# Reshaping a nanobody against an acyl carrier protein

The target was an acyl carrier protein from Thermodesulfobacteriota, and the binder was a nanobody of 124 residues. All structures and outcomes here were computed, with each mutation's effect judged from a predicted complex and never measured.

Target sequence: MGTLQNIFNNSLDEWVIMENKIKALFADVLQISSDQINDRSTPYTIEAWDSLNHLNLIASFEEEFSIDIDPEEIPLMMVSYLQFKTYILNKLG

Starting nanobody: DVQLVESGGGLVHPGGSLRLSCAASGRTDDIDAVGWFRQAPGKDREFVAAIYWVVDLTYYADSVQGRFTISRDNDKNSVYLQMNSLKPEDTAVYYCAARVLDGSGNVDDYFDYWGRGTQVTVSS

Predicted starting complex, target first:
Amino acid sequence: MGTLQNIFNNSLDEWVIMENKIKALFADVLQISSDQINDRSTPYTIEAWDSLNHLNLIASFEEEFSIDIDPEEIPLMMVSYLQFKTYILNKLG
Amino acid sequence: DVQLVESGGGLVHPGGSLRLSCAASGRTDDIDAVGWFRQAPGKDREFVAAIYWVVDLTYYADSVQGRFTISRDNDKNSVYLQMNSLKPEDTAVYYCAARVLDGSGNVDDYFDYWGRGTQVTVSS
Repeated sequence: MGTLQNIFNNSLDEWVIMENKIKALFADVLQISSDQINDRSTPYTIEAWDSLNHLNLIASFEEEFSIDIDPEEIPLMMVSYLQFKTYILNKLG
Repeated sequence: DVQLVESGGGLVHPGGSLRLSCAASGRTDDIDAVGWFRQAPGKDREFVAAIYWVVDLTYYADSVQGRFTISRDNDKNSVYLQMNSLKPEDTAVYYCAARVLDGSGNVDDYFDYWGRGTQVTVSS
């Protein structure tokens, strides 16, 4: 692993920044390391991701991003981190 | 790992259209997202558009929003960039690049795999 990003390989854009903000908030709410979270993560792979903390996630994301999460989508957002992230990104787009 | 091959570049008049293709091979199950980047002579490489491999989520640079459309065909392990209403400032070498999951399922911020590029020239 290099110590310095290459400008050809380290294209920083708003998309990657937003993905990183989502992961950081998710990790902060669950009080886990961001390293434990990836697109395949589920409540079965992240012990802290239970029903109570899922509601905490919903509330925190609504506040941080000033969005209203549809109540009918809340259970579907718990299927995987990919589904959670995808809903947030679509709501912000 | 992942090999990427671009095609579909060429010469076109302003206002014209081109469709770029990016064919992925190798460990394509590890792909998280594919992006298009471009570099004009003497300029820094810039982001154009990206698409997630498994969900229909896309992102576009402001300069191409509304003119370019990125799409994918999972059966062919391919990503496409439909470029409409082309302008001289779109002239560049266009690269596709892939962001992959590591062995633990984590995503780096970097696009680690790059194609060789395809030239697009928009000129009268």

Residues are numbered sequentially along each chain, without an antibody numbering scheme.

The starting design sat over the target's helical Trp15, surrounding it with Ala33 from CDR1, Ala50, Tyr52 and Tyr59 from CDR2, and Arg99 and Phe111 from CDR3. Tyr52 also hydrogen bonded to the target's Trp15 and Glu19, and Arg99 formed a salt bridge with that glutamate. Nearby, the binder's Val55 and Leu57 rested on the target's Leu82 and Leu89. Like charges met where the binder's Asp32 approached the target's Asp39, and where Arg99 approached the target's Lys85.

Each step mutated the working design, meaning the best one so far, and was compared with it.

## 1. V54I, Y59I and G105F

Predicted affinity fell with V54I and Y59I in CDR2 and G105F in CDR3. Tyr59 had lain against the target's Trp15, while Val54 only grazed its Leu82, and Gly105 its Asn38 and Asp39. Replacing glycine with phenylalanine adds bulk and restricts a loop, but the variant had no reliable placement to reveal the cause. The starting design stayed.

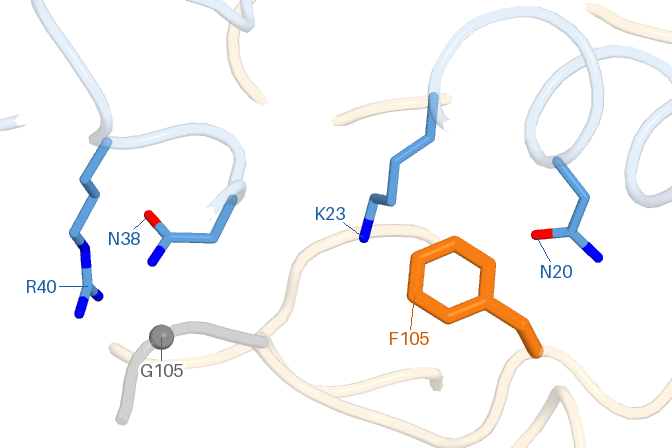
G105F laid onto the earlier pose near target Asn38 and Arg40, with the old side chain gray, the new one orange and target residues blue. These views use one predicted model apiece and draw its polar contacts as dashes; the text follows the consensus of the predictions, so the two can differ.

## 2. Y52R, N106G and F111K

The calculation disfavored Y52R, N106G and F111K. Two aromatic rings on the target's Trp15 became flexible, positively charged chains, and the binder lost the asparagine that had hydrogen bonded to the backbone of the target's Asp35. No dependable pose emerged, though charge plausibly made a poor substitute for ring packing. The set was dropped.

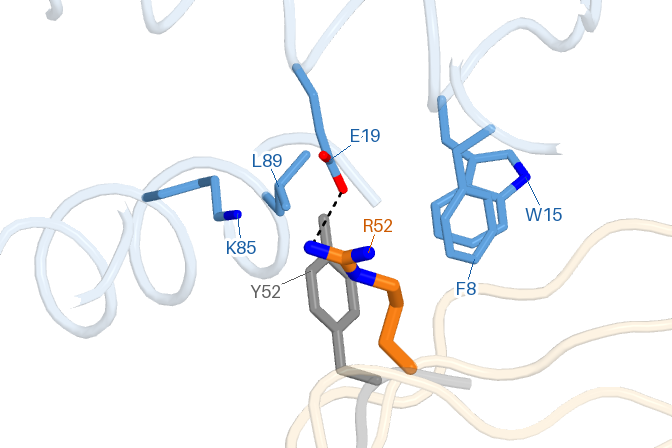
Y52R with target Trp15, Glu19 and Lys85.

## 3. A50W and Y52V

A50W and Y52V, both in CDR2, were predicted to destabilize the complex. Both original residues had touched the target's Trp15. Tryptophan may have been too large for the alanine's space, and valine could not supply the tyrosine's hydrogen bonds. With the pose uncertain, neither explanation could be confirmed, and neither mutation was kept.

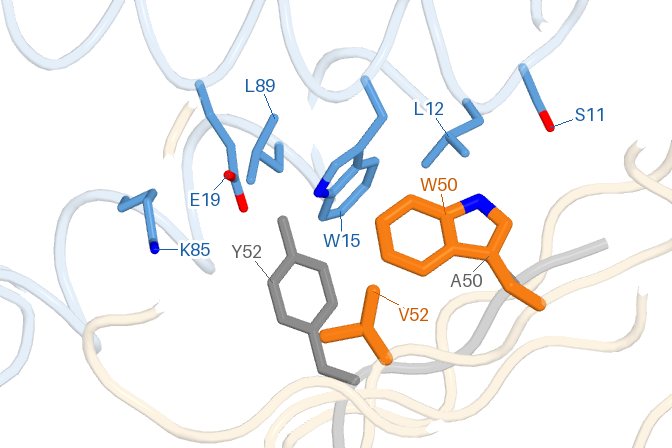
Y52V and A50W with target Leu12, Trp15 and Glu19.

## 4. Y52R, V55A and F111K

Combining Y52R, V55A and F111K was computed to be unfavorable. The two rings on the target's Trp15 again gave way to positive charges, and the side chain resting on its Leu82 was shortened. The nanobody had no convincing placement. The resemblance to step 2 cast suspicion on the shared pair without separating them, and the working design stood.

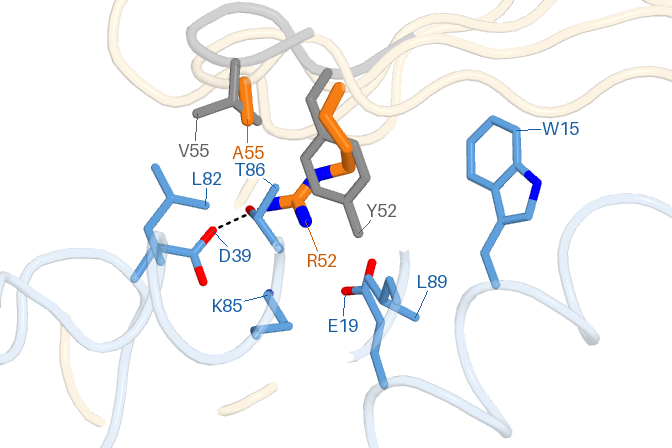
Y52R and V55A with target Trp15, Glu19 and Leu82.

## 5. Y52S, D109S and Y110I

Y52S, D109S and Y110I were predicted to be damaging. Serine has a hydroxyl but lacks the reach and surface that Tyr52 had offered the target's Trp15 and Glu19. In CDR3, Asp109 had touched the target's Val16 and hydrogen bonded to its Asn20, while Tyr110 had no consistent partner. The new geometry was unresolved, and the variant was discarded.

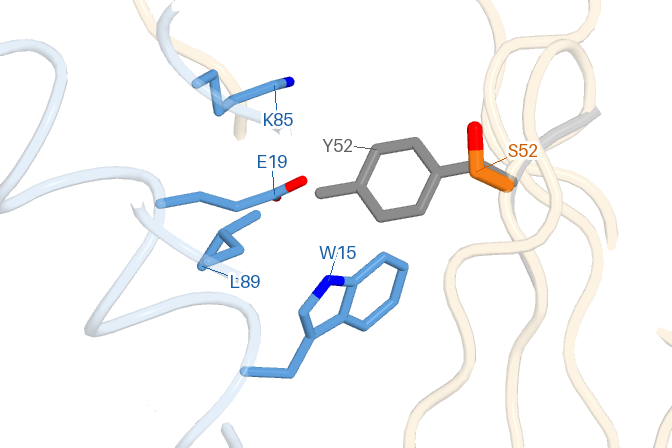
Y52S laid onto the earlier pose, with target Trp15 and Glu19.

## 6. Y52Q, Y59V and L101M

Y52Q, Y59V and L101M were predicted to be tolerated, with little net change. Gln52 still lay against the target's Trp15 and hydrogen bonded to its Glu19, suggesting that a long, neutral polar side chain could do part of tyrosine's job. Val59 met the target's Ser11 and Trp15, and Met101 settled against its Arg40.

The pose shifted, giving CDR3 new contacts with the target's Asp13, Val16 and Asn20 but breaking the Arg99 salt bridge. The mutations were not adopted.

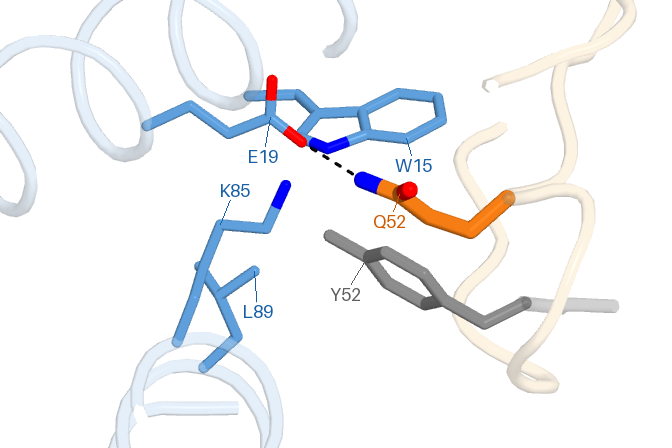
Y52Q with target Trp15, Glu19 and Lys85.

## 7. Y59I

With Y59I alone, predicted affinity rose. Isoleucine packed against the target's Trp15 just as tyrosine had, so the contacts did not explain the gain; a compact, branched hydrocarbon may simply have fitted the indole better. Step 1 had contained this same mutation, which suggests that its companions caused the decline there. Y59I entered the working design.

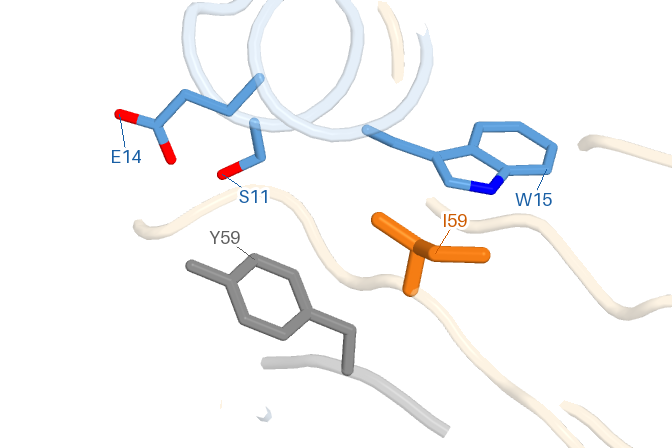
Y59I with target Ser11, Glu14 and Trp15.

## 8. A50D, R99L and L101F

The calculation strongly disfavored A50D, R99L and L101F. The first put a carboxylate where alanine had touched the target's Trp15, and the second removed the charge paired with its Glu19. The third enlarged a residue that had only brushed its Asp39 and Arg40. Burying an acid and losing a salt bridge could both be costly, but no trustworthy pose distinguished them. All were left behind.

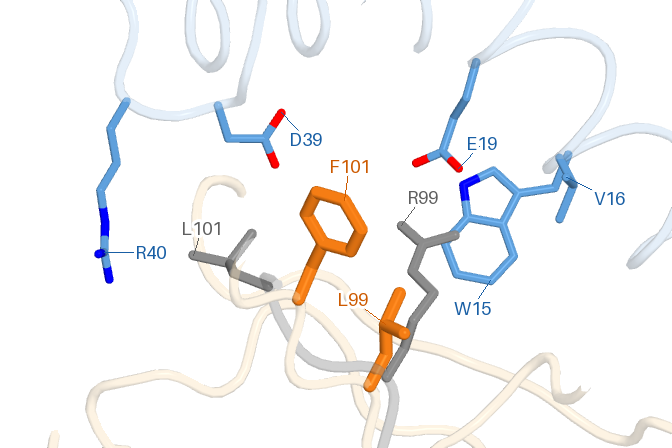
R99L and L101F laid onto the earlier pose, with target Trp15, Glu19, Asp39 and Arg40.

## 9. R99Y

The single CDR3 mutation R99Y sent predicted affinity sharply down. Arginine had both packed against the target's Trp15 and paired with its Glu19, whereas tyrosine is rigid and uncharged. The variant could not be placed with confidence. Since step 6 had lost that salt bridge without a net penalty, arginine's shape may have mattered alongside its charge. Arg99 was retained.

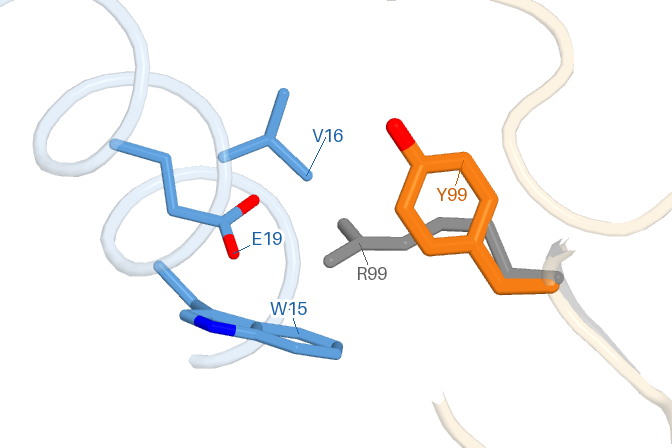
R99Y laid onto the earlier pose, with target Trp15, Val16 and Glu19.

## 10. V54L and D108N

V54L and D108N left predicted affinity about level. Val54 had only skimmed the target's Leu82, and leucine found no lasting partner. Position 108 in CDR3 was out of regular contact both before and after. Neither seemed to carry much of the interface in this pose, and the working design was unchanged.

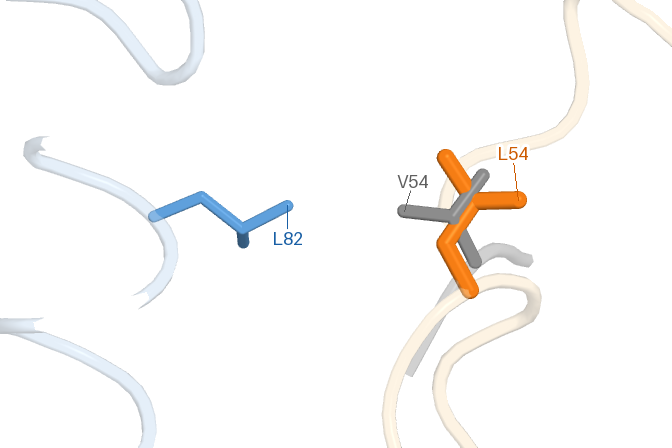
V54L with target Leu82.

## 11. D108N

On its own, D108N was computed to be neutral. Neither the acid nor the amide engaged the target consistently, so removing this charge apparently mattered little. The result also suggested that step 10 had not concealed two opposing effects. Asp108 stayed.

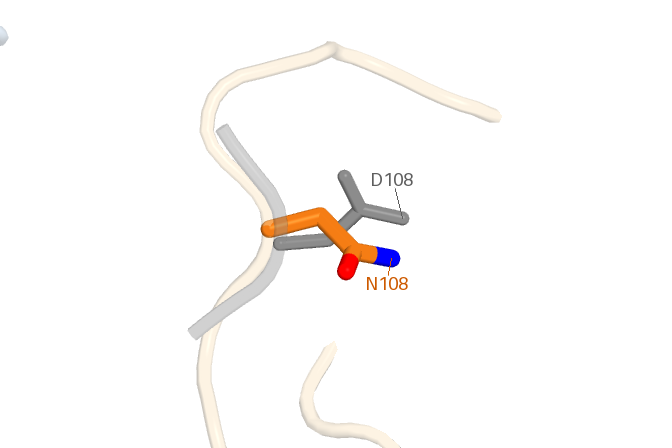
D108N, with no target residue close enough to be drawn.

## 12. D29Y, R99M and F111Y

D29Y, R99M and F111Y were predicted to be severely damaging. Asp29 in CDR1 had been in marginal contact with the target's Arg40. Methionine kept some of Arg99's flexibility but could not form its salt bridge, and Tyr111 added a hydroxyl to a ring beside the target's Trp15. No credible pose resulted. Losing Arg99 was a likely contributor given step 9, and the set was rejected.

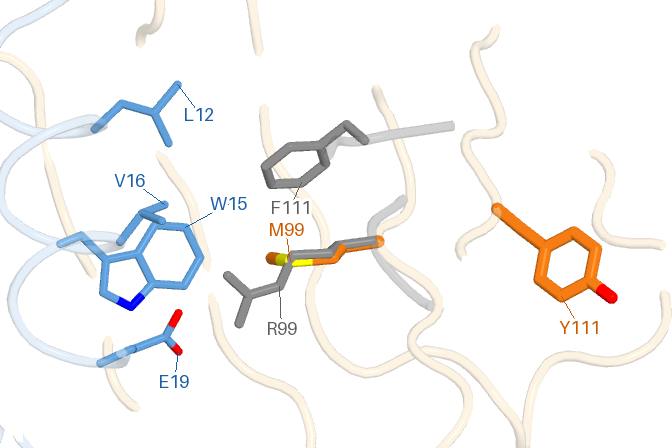
R99M and F111Y laid onto the earlier pose, with target Trp15, Val16 and Glu19.

## 13. V55Q

V55Q in CDR2 made no appreciable difference to predicted affinity. Valine had rested on the target's Leu82 and Thr86, while the longer, polar glutamine hydrogen bonded to its Asn90. The nanobody shifted, bringing Leu57 onto the target's Trp15 but pulling Ala50 and Arg99 off it and breaking the salt bridge. Gains and losses appeared to cancel, and Val55 remained.

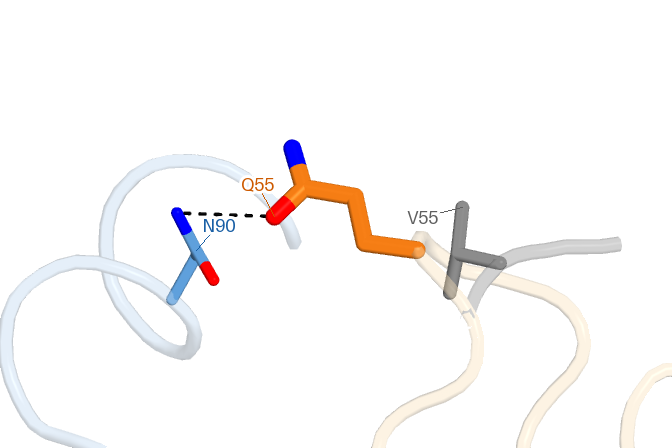
V55Q with target Asn90, the old binder laid onto the new pose.

## 14. A33I, I59Y and F111Y

A33I, I59Y and F111Y were computed to be highly unfavorable. All three enlarged side chains that touched the target's Trp15, and I59Y undid the gain of step 7. Crowding around the indole was a reasonable guess, although the prediction settled on no clear pose. The working design was kept.

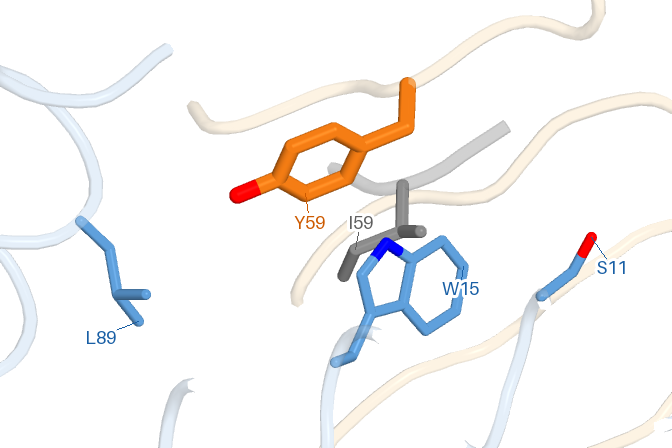
I59Y with target Ser11, Trp15 and Leu89.

## 15. L57F and T58S

The neighboring CDR2 mutations L57F and T58S were predicted to stabilize the complex substantially. Leu57 had touched the target's Leu89 and Asn90, and phenylalanine extended that coverage to Thr86. Position 58 had no regular target contact in either form. Elsewhere, the binder's Tyr52 gained packing and a hydrogen bond with the target's Lys85, while Ser104 lost its backbone hydrogen bond to the target's Asn38.

A broad ring lying along the target helix was the likelier cause, though the mutations were never separated. Both were carried forward.

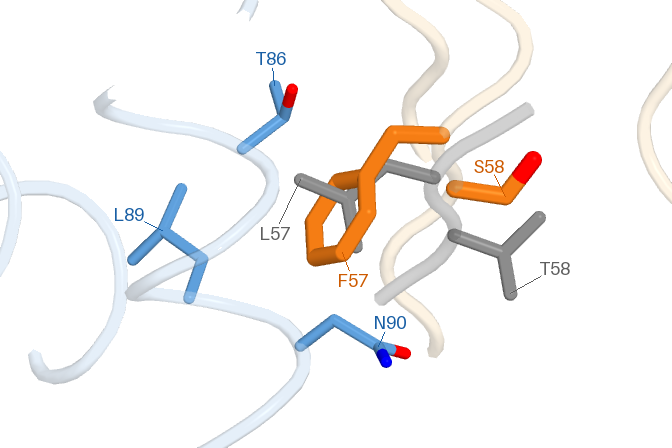
L57F and T58S with target Thr86, Leu89 and Asn90.

## 16. D32E, V54L and V55Q

D32E, V54L and V55Q were predicted to be advantageous. In CDR1, the longer Glu32 added a hydrogen bond to the backbone of the target's Asp39, although the like charges remained close. Leu54 now reached the target's Arg40, and Gln55 kept valine's contacts with its Leu82 and Thr86. The pose shifted, bringing the binder's Gly105 to the target's Asn20 and Val107 to its Leu12, while Arg99 left Trp15.

V54L and V55Q had appeared neutral earlier, so the gain could have come from Glu32, the combination or the new Phe57 background. All three joined the working design.

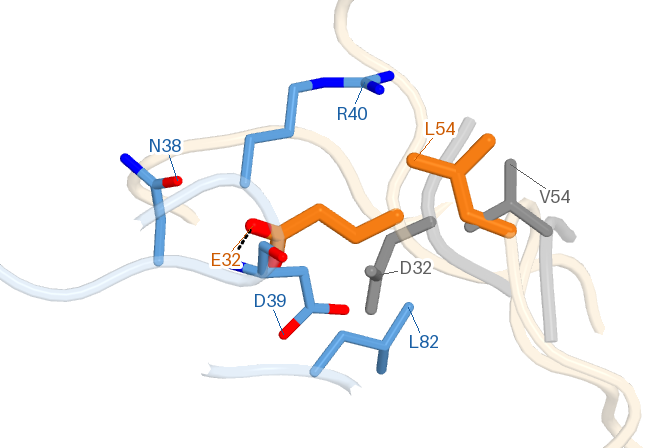
D32E and V54L with target Asp39, Arg40 and Leu82.

## 17. D30R, E32Q and L54I

Predicted affinity dropped with D30R, E32Q and L54I. Gln32 removed the like-charge pairing with the target's Asp39 but lost the hydrogen bond to its backbone. Ile54 no longer held the target's Arg40, which position 30 only brushed before and after. The binder's Phe57 also moved from the target's Thr86 and Asn90 toward Trp15. Lost contacts apparently outweighed any electrostatic relief, and the mutations were set aside.

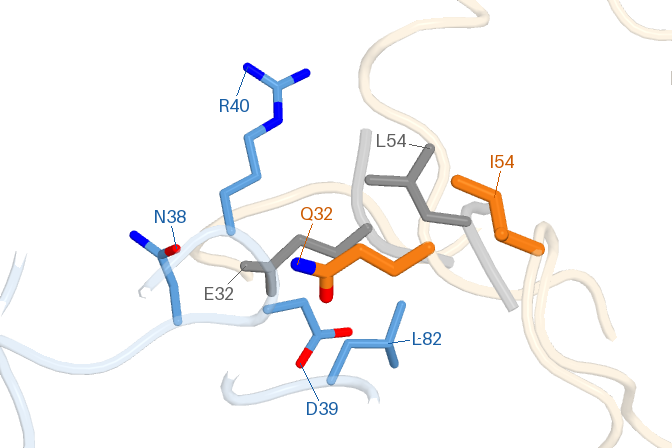
E32Q and L54I with target Asp39, Arg40 and Leu82.

## 18. Y52N, L54W and G105Q

Y52N, L54W and G105Q were predicted to destabilize the complex greatly. Tyr52 had spanned the target's Trp15, Glu19, Leu82, Lys85 and Leu89, whereas the short asparagine made only glancing contacts. Trp54 lay on the target's Leu82 instead of Arg40, and Gln105 kept the backbone hydrogen bond to its Asn20 while adding packing. The binder's Phe111 also came off Trp15. Losing the tyrosine's network was the most plausible cause, and the variant was not kept.

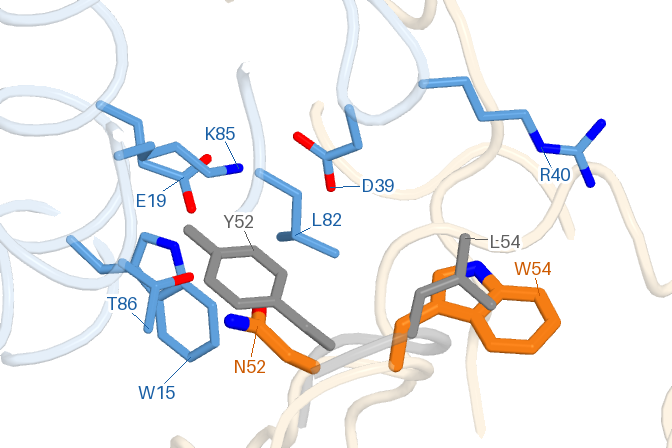
Y52N and L54W with target Trp15, Glu19, Arg40 and Leu82.

## What this target wants

The best design came from step 16 and carried D32E, V54L, V55Q, L57F, T58S and Y59I. Its modelled interface was confident, and its predicted affinity was far above the start's.

Final nanobody: DVQLVESGGGLVHPGGSLRLSCAASGRTDDIEAVGWFRQAPGKDREFVAAIYWLQDFSIYADSVQGRFTISRDNDKNSVYLQMNSLKPEDTAVYYCAARVLDGSGNVDDYFDYWGRGTQVTVSS

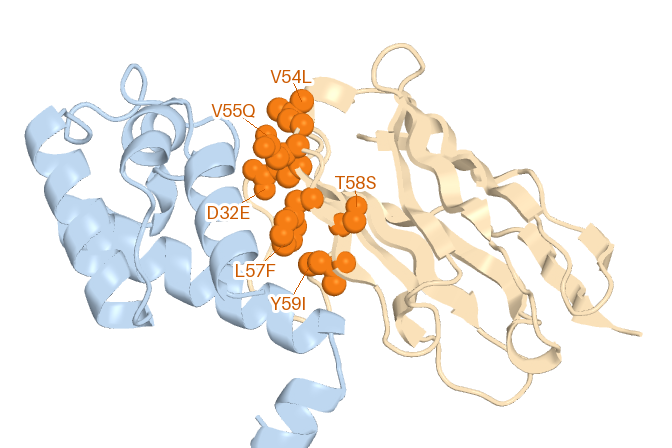
The whole final complex, with the target pale blue, the binder pale orange and side chains that differ from the start as orange spheres.

Above all, the predictions favored a close, largely nonpolar fit around the target's Trp15: small alanines at binder positions 33 and 50, isoleucine at 59, and rings at 52, 110 and 111. Tyr52 and Tyr110 also hydrogen bonded to the target's Glu19. Among the variants replacing Tyr52, only the one with glutamine held level.

Around that center, the calculations favored an aromatic residue at 57 against the target's Thr86, Leu89 and Asn90, with valine or glutamine acceptable at 55. Glu32 and Leu54, favored as part of a set, reached the target's Asp39 and Arg40 loop. On the other flank, the binder's Phe37, Phe47 and Val107 covered the target's Leu12.

The predictions argued against adding bulk or charge around Trp15, or shortening residue 52, although those changes were only tried in combinations. They also favored keeping Arg99: every variant replacing it fared much worse, even though its direct contacts were absent from the final pose.